Antibody variants against the TnpV protein

The target was the TnpV protein from Eubacteriales: MKNETTVRTEIHYAQVRDYQLPLLTLPQTDNHEPLGKYARMYRTYLKTQRPVLYSRMLLNGSLWPHLQDVQKTACEWLERTMTNLLDKYPAPDKERAQLLWVAHMNGLKAQAEEVVVREVVYTE

The starting antibody Fv, numbered sequentially along each chain, was: VH: QVQLVQSGAEVKKPGASVKVSCKAFGYGGRALTIHWVRQAPGQGLEWVGWIIFELDVANYAQKFQGRVTMTRDTSISTAYMELSRLRSDDTAVYYCARMIVSIFLSSTKDYWGQGTMVTVSS VL: DIQMTQSPSSVSASVGDRVTIACRASQSIGSRLNWYQQRPGKAPQLLIYAASNLQSGVPSRFSGSGSGTDFTLTINSLQPEDFATYYCQQNVFMLATFGGGTKLEIK

Predicted complex (target, then binder):
């Protein structure tokens, strides 16, 4: 048996102040860029809720570029939203109150991600 | 169906402020990003910024930083744009819009308000 | 902010002509480019999203192409209702920036 293929997960980060926002991707077995979290969520949404549209996009070759655009847009929106949330709701001093800082940052990320997913990945 | 209805025309003097409203119908009162775009007479479209309605968080074009404030009132499904220290070149039609992010095939069509004329004159 | 440059600023053409409008971004925006049509006295209407995808209800004579920094809108076989102003718009980093517009006039 050949040991010729290594599947790896690449984690890319966006810097939002002193917080590293993980932008997870999964490896793929073909020559396309790996699909990120939001691209995979959108693909699942299309397959389950919009199967005729999904099949059409798959057959005409527009699916992959569209999924990549969803991923990029969601990540960009998340980064911008986090920045603006932090302007409105400043974090506590990280050095003095690390646990409060972590809770604040993770809470804002959860709120931003919920909105971004609803606005970018799913329809109303 | 989604519909955006804006407040009426305003005439202001230089140095004053204006607050334009945009009432959303068909959104269920939350969860949408409202953009503001202006157009001076005979000129092109100029993006002013957006507000995420649910979060009450806004993002402004660099040109308007420090002069624009976007807010909302969820109880009446209304977004607001306030522009301060008005000058004559702020004379424009101001639109609120729900612009579809370029990648959503399943989103509803773009929805634009009717526009609000703001005239700044001595 | 990303700058969007449209050319030409106006174009005169006849019904049945083919028209091409260009849009250039100051830095790469991938395919995140929309095209809008605005008739006089009306709010803008989306024509093309993600560089090349026609919005529902847009006639097939409209097409978009390009990626990165250079984009085009093409109208084949102009119809009377196509005489309007056209804007490109980018949304990278949620900083929606419009091009200067191209007014399409009857020759």
């Amino acid at each position: 048996m050949k040991n010729e293929t290594t599947v790896r997960t690449e984690i890319h980060y966006a810097q939002v102040r002193d917080y590293q926002l993980p932008l997870l991707t999964l490896p793929q077995t073909d020559n396309h860029e790996p699909l990120g979290k939001y691209a995979r969520m959108y693909r699942t949404y299309l397959k389950t809720q919009r199967p005729v549209l999904y099949s059409r996009m798959l057959l005409n070759g527009s699916l992959w570029p569209h999924l990549q655009d969803v991923q990029k847009t969601a990540c960009e929106w998340l980064e911008r939203t986090m920045t603006n949330l932090l302007d409105k709701y400043p974090a506590p001093d990280k050095e003095r109150a690390q646990l409060l800082w972590v809770a604040h940052m993770n809470g804002l990320k959860a709120q931003a991600e919920e909105v971004v997913v609803r606005e970018v990945v799913y329809t109303e | 169906q989604v519909q955006l209805v804006q407040s009426g025309a305003e005439v202001k003097k230089p140095g004053a402020s204006v607050k334009v409203s945009c009432k959303a119908f068909g959104y269920g009162g939350r969860a949408l990003t409202i953009h503001w775009v202006r157009q001076a007479p005979g000129q092109g479209l100029e993006w002013v910024g957006w507000i995420i309605f649910e979060l009450d968080v806004a993002n402004y074009a660099q040109k308007f930083q420090g002069r624009v404030t976007m807010t909302r009132d969820t109880s009446i499904s209304t977004a607001y744009m306030e522009l301060s220290r008005l000058r004559s070149d702020d004379t424009a039609v101001y639109y609120c819009a729900r612009m579809i992010v370029s990648i959503f095939l399943s989103s509803t069509k773009d929805y634009w308000g009717q526009g609000t004329m703001v005239t700044v004159s001595s | 902010d990303i700058q969007m440059t449209q050319s030409p600023s106006s174009v005169s053409a006849s019904v049945g002509d083919r028209v091409t409008i260009a849009c250039r971004a100051s830095q790469s925006i991938g395919s995140r480019l929309n095209w809008y049509q605005q008739r006089p006295g009306k709010a803008p209407q989306l024509l093309i999203y993600a560089a090349s995808n026609l919005q529902s209800g847009v006639p097939s004579r409209f097409s978009g192409s390009g990626s990165g920094t250079d984009f085009t809108l093409t109208i084949n076989s102009l119809q009377p209702e196509d005489f309007a102003t056209y804007y490109c718009q980018q949304n990278v980093f949620m900083l929606a920036t419009f091009g200067g517009g191209t007014k399409l006039e009857i020759k």

Every structure and outcome here reflects a computer prediction of the interface, and none was measured in a laboratory.

1. The first variant, heavy-chain I103W, ranked about level with the starting design, which remained the template for further changes. In CDR-H3, Ile103 had rested against the target's Val70 and Thr73 and made a backbone hydrogen bond to its His66. Tryptophan lay against His66 and Val70 without that bond, apparently trading one set of contacts for another of similar worth.

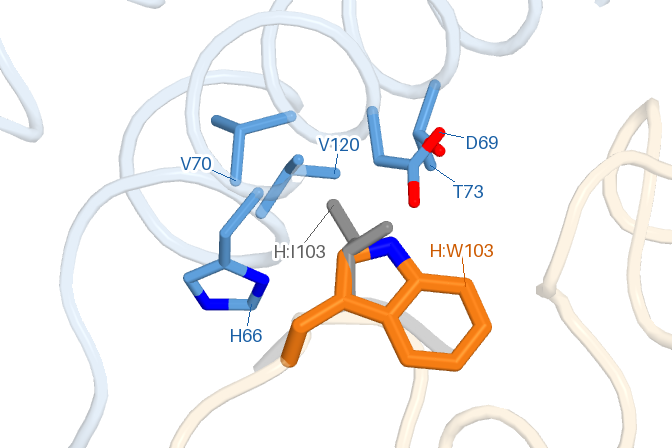
Heavy-chain I103W is shown with the old side chain in gray, the new one in orange, and target residues His66, Asp69, Val70, Thr73 and Val120 in blue. These views use one predicted model apiece and draw its polar contacts as dashes; the description keeps to bonds found in a majority of the models.

2. With heavy-chain L55W, the modelled interface deteriorated sharply, and the change was dropped. Leu55 in CDR-H2 had made a hydrophobic contact with the target's Val115. The variant could not be placed reliably on the target, so it is only an inference that the indole ring was too bulky for that spot.

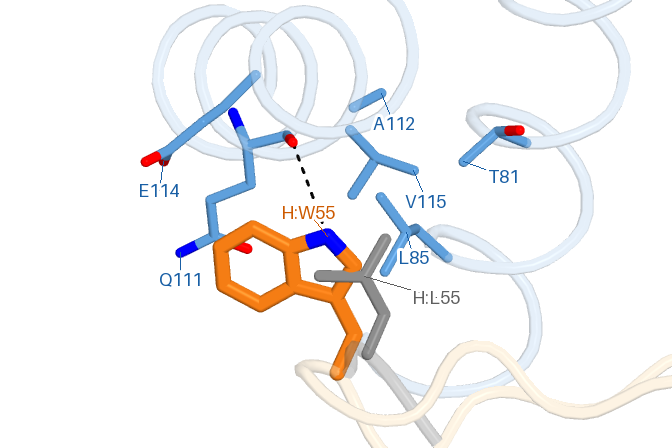
Heavy-chain L55W is shown near target residues Leu85, Gln111, Glu114 and Val115.

3. Heavy-chain W50F and N59L together scored below the template and were set aside. Trp50 had only grazed the target's Arg80, Thr81 and Asn84, while Asn59 had leaned on Arg80 and hydrogen-bonded to Asn84. No dependable pose emerged for the variant. A leucine side chain cannot form that hydrogen bond, a plausible cost, although neither change was tested alone.

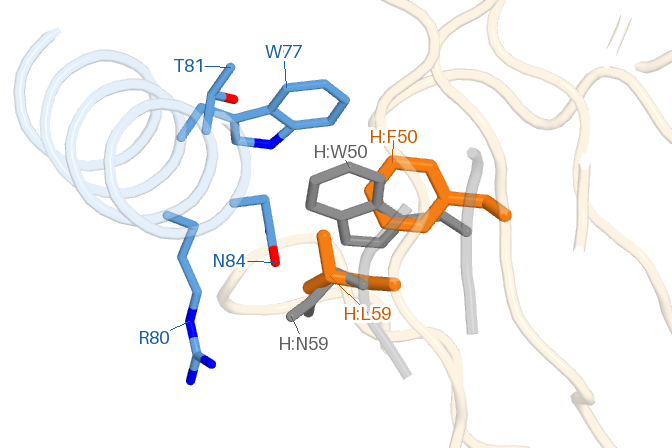
Heavy-chain W50F and N59L appear with target residues Trp77, Arg80, Thr81 and Asn84.

4. The predicted effect of heavy-chain F104V with light-chain L95F was neutral, so the template stood. Phe104 had touched the target's Tyr42, Glu119, Val120 and Val121, whereas the smaller valine reached Val120 and Thr123. Light-chain Phe95 settled against the target's Arg80, which leucine had scarcely met. Elsewhere, light-chain Ser31 gained a hydrogen bond to target Asp69, and heavy-chain Glu54 no longer sat near the like charge of target Glu114. Gains and losses may have cancelled.

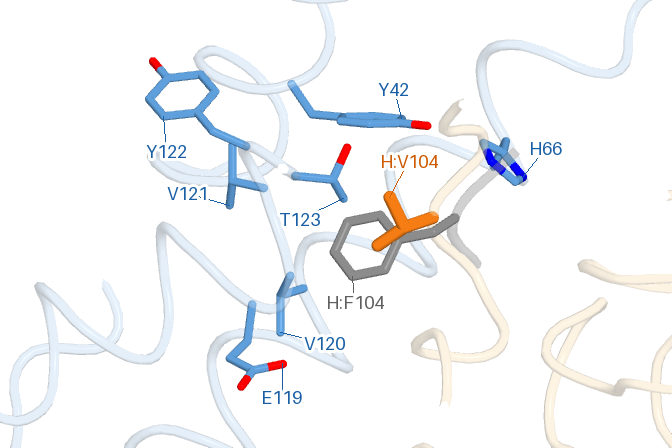
Heavy-chain F104V is drawn among target residues Tyr42, Glu119, Val120, Val121 and Thr123.

5. The variant carrying heavy-chain A31K and V57Y ranked far lower and was discarded. Ala31 had lain against the target's Arg118, and Val57 against its Asn84 and Leu85. The new complex was too uncertain to read. Lysine may have been repelled by the arginine, or tyrosine may have crowded the helix, and the pairing left these possibilities unresolved.

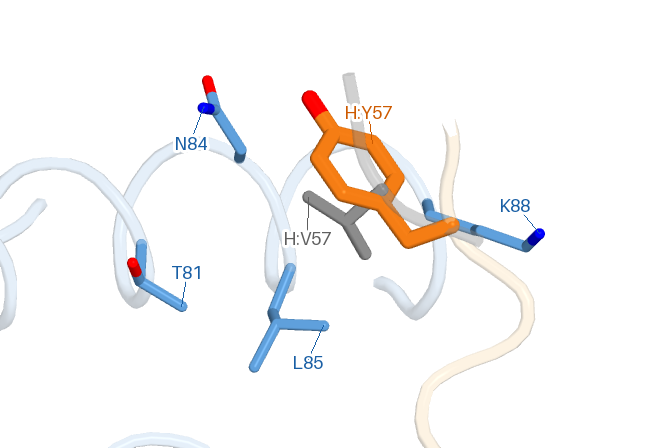
Heavy-chain V57Y is shown beside target residues Thr81, Asn84, Leu85 and Lys88.

6. Heavy-chain G26A and R30G left the ranking essentially unchanged and were not kept. Position 26 in CDR-H1 had no lasting contact with the target before or after. Arg30 had merely brushed the target's Arg118, so glycine probably gave up little by losing that touch.

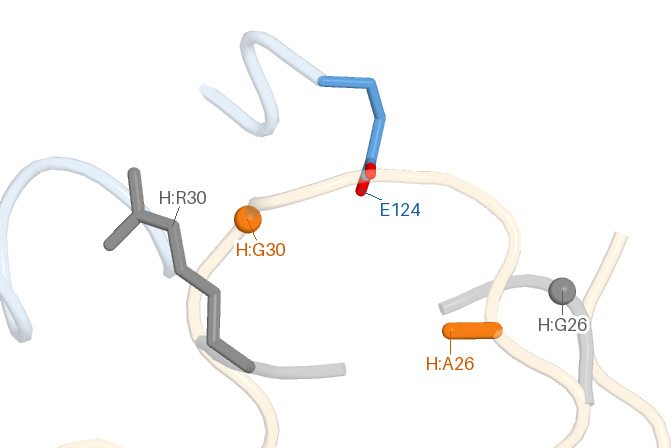
Heavy-chain G26A and R30G are shown with target Glu124, the old binder laid onto the new pose.

7. Light-chain M94F scored on a par with the template, which kept its methionine. That CDR-L3 residue had packed against the target's Trp77, and phenylalanine lay against its Arg80 instead. An aromatic ring can sit comfortably along an arginine, which may have made the exchange an even one.

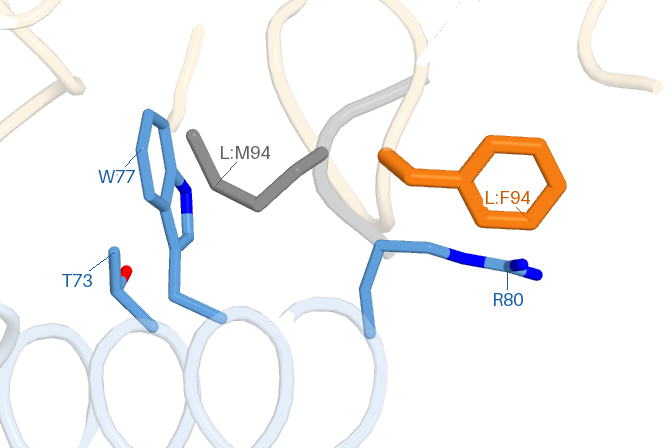
Light-chain M94F appears with target residues Thr73, Trp77 and Arg80.

8. Combining heavy-chain V57N and F104W gave a variant greatly inferior by the score, and neither change went forward. Val57 had contacted the target's Asn84 and Leu85, and Phe104 its Tyr42 and the stretch from Glu119 to Val121. The prediction offered no trustworthy arrangement afterward. Polar asparagine may have been a poor partner for Leu85, tryptophan may have been too large, or both.

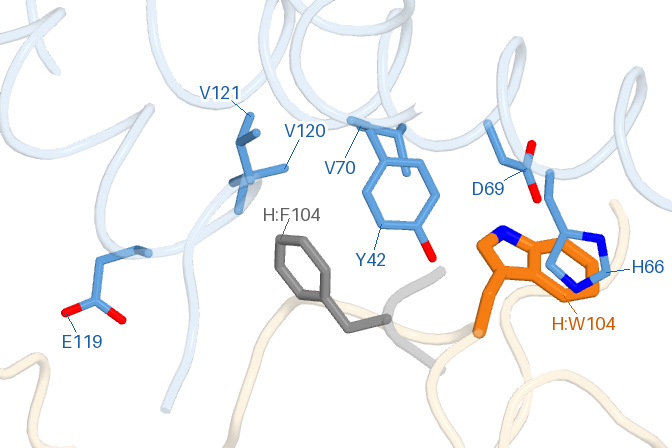
Heavy-chain F104W is drawn with target residues Tyr42, His66, Glu119, Val120 and Val121.

9. Heavy-chain L105G ranked higher and became the template. Leu105 had rested on the target's Leu53, Met57 and His66, while glycine only skimmed its Thr123. Losing these contacts did not explain the gain. Glycine allows backbone angles that other residues resist, so it may have let CDR-H3 settle more favorably.

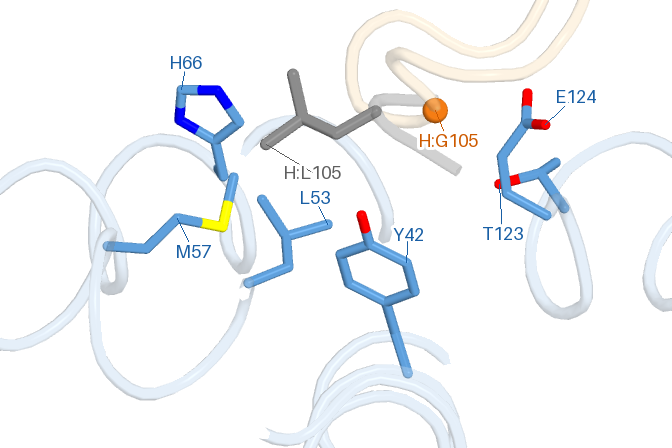
Heavy-chain L105G is shown with target residues Leu53, Met57, His66 and Thr123.

10. With light-chain F93G, the modelled interface improved, and the change joined the template. In the Gly105 template, Phe93 had made backbone hydrogen bonds to the target's Glu76 and Arg80 and had also packed against Glu76. Glycine kept the bonds and shed the packing. This suggested that the backbone did the useful work, and that a large hydrophobic ring was ill suited to this charged patch.

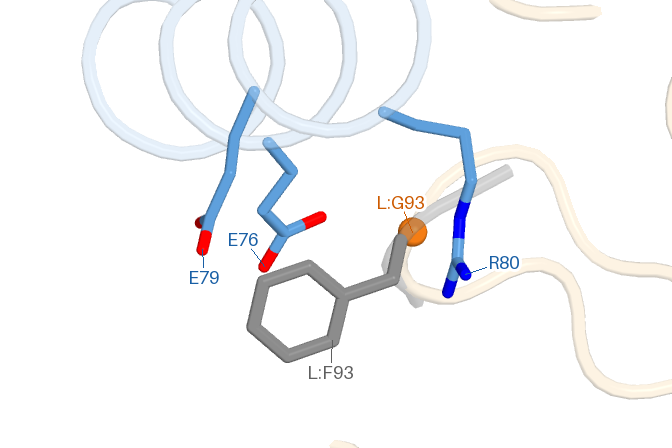
Light-chain F93G appears beside target residues Glu76, Glu79 and Arg80.

11. The predicted effect of light-chain G93R was negative, so glycine stayed. Arginine lay against the target's Glu76 and kept the backbone hydrogen bond there, but formed no salt bridge, and the bond to target Arg80 disappeared. Heavy-chain Arg30 also came near the like charge of target Arg118. Since both phenylalanine and arginine ranked below glycine, bulk at position 93 seemed to be a burden.

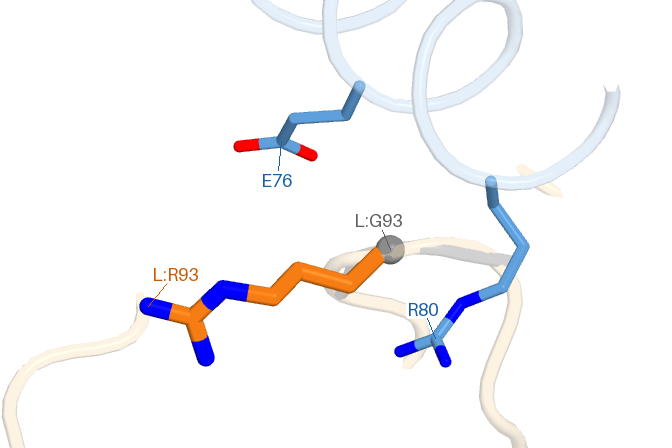
Light-chain G93R is shown with target residues Glu76 and Arg80.

12. Heavy-chain V101L made no appreciable difference to the score, and the template retained valine. Both side chains packed against the target's Trp77. The broad indole surface seemed to accept either branched hydrophobic partner, with nothing gained from the extra carbon.

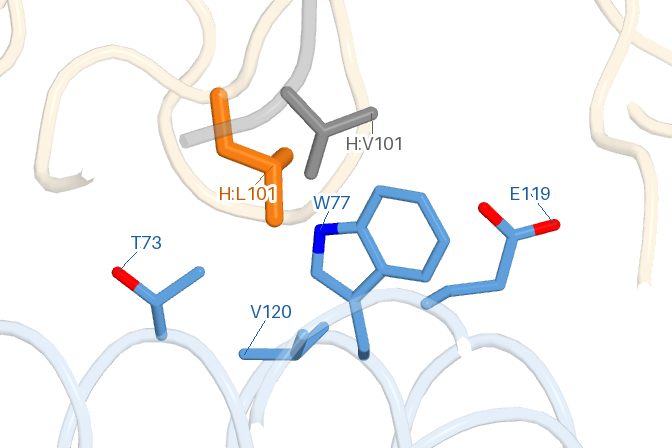
Heavy-chain V101L is drawn near target residues Thr73, Trp77, Glu119 and Val120.

13. Heavy-chain V57I with I103R scored above the template, and both were carried forward. Ile57 kept valine's contacts with the target's Asn84 and Leu85 and extended to its Thr81 and Lys88. Ile103, which by then lay against target Asp69, gave way to an arginine with no consistent partner. Heavy-chain Thr33 and Val101 gained packing on target Trp77 and Val120, respectively. Isoleucine's fuller coverage of the helix was a plausible contributor, but no variant isolated it.

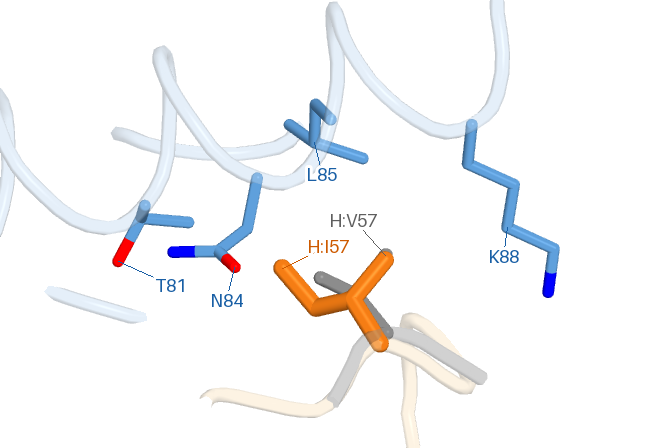
Heavy-chain V57I appears with target residues Thr81, Asn84, Leu85 and Lys88.

14. The variant with heavy-chain T33I and F104P was superior by the score and took over as the template. Thr33 had touched the target's Trp77 and hydrogen-bonded to its Glu119; isoleucine lost the hydrogen bonding and packed against both. Phe104 had by then rested only on target His66. Proline kept that contact, reached target Met57 and made a backbone hydrogen bond to target Tyr42. Next door, heavy-chain Arg103 now lay against the target's Tyr42 and Val70 and hydrogen-bonded to the backbone of its Val120. Some packing was lost: heavy-chain Glu54 and Leu55 left target Val115 and Gln111, respectively, and light-chain Arg32 left target Lys72. Proline's rigid ring may have shaped the loop to seat Arg103, though the credit belonged to the pair.

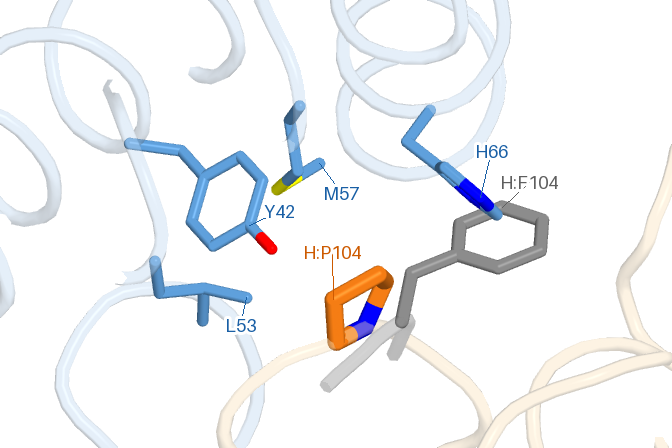
Heavy-chain F104P is shown among target residues Tyr42, Leu53, Met57 and His66.

15. Heavy-chain R30Q ranked alongside the template and was not adopted. Neither arginine nor glutamine held a stable contact with the target, so the positive charge at this position appeared to matter little.

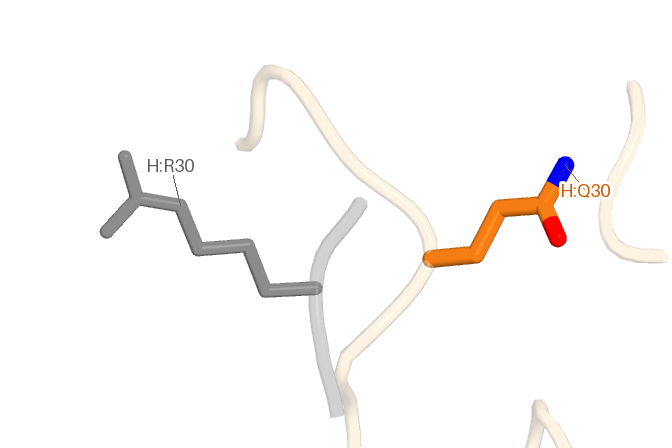
Heavy-chain R30Q is shown with no target residue close enough to be drawn.

The best design was variant 14, which ranked far higher than the start and carried heavy-chain T33I, V57I, I103R, F104P and L105G with light-chain F93G. Its interface was predicted with confidence, and its sequence was: VH: QVQLVQSGAEVKKPGASVKVSCKAFGYGGRALIIHWVRQAPGQGLEWVGWIIFELDIANYAQKFQGRVTMTRDTSISTAYMELSRLRSDDTAVYYCARMIVSRPGSSTKDYWGQGTMVTVSS VL: DIQMTQSPSSVSASVGDRVTIACRASQSIGSRLNWYQQRPGKAPQLLIYAASNLQSGVPSRFSGSGSGTDFTLTINSLQPEDFATYYCQQNVGMLATFGGGTKLEIK

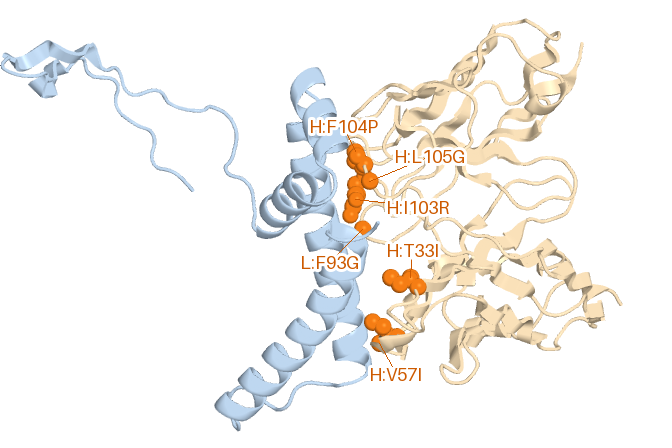
The final complex is shown with the target in pale blue, the binder in pale orange, and the side chains that differ from the start as orange spheres.

Along the target's helices, the predictions favored medium-sized aliphatic side chains: heavy-chain Ile33 and Val101 on Trp77, Ile57 on Thr81, Asn84 and Leu85, and Leu55 on Leu85 and Val115. Heavy-chain Trp50 and light-chain Met94 and Leu95 covered target Arg80. Polar partners accompanied this packing. Heavy-chain Glu54, Asp56 and Arg98 formed salt bridges with target Arg118, Lys88 and Glu119, respectively, light-chain Arg32 paired with target Glu76, and heavy-chain Asn59 hydrogen-bonded to target Asn84.

In CDR-H3 and CDR-L3, the predictions favored compact residues making backbone hydrogen bonds: heavy-chain Pro104 to target Tyr42, heavy-chain Gly105 to target Arg50, and light-chain Gly93 to target Glu76 and Arg80. In that setting, the long heavy-chain Arg103 reached the target's backbone at Val120, Val121 and Thr123.

The predictions argued against tryptophan at heavy-chain 55, leucine at heavy-chain 105 and bulky side chains at light-chain 93. Less certainly, because they were only tried in pairs, they disfavored heavy-chain W50F with N59L, A31K with V57Y, and V57N with F104W.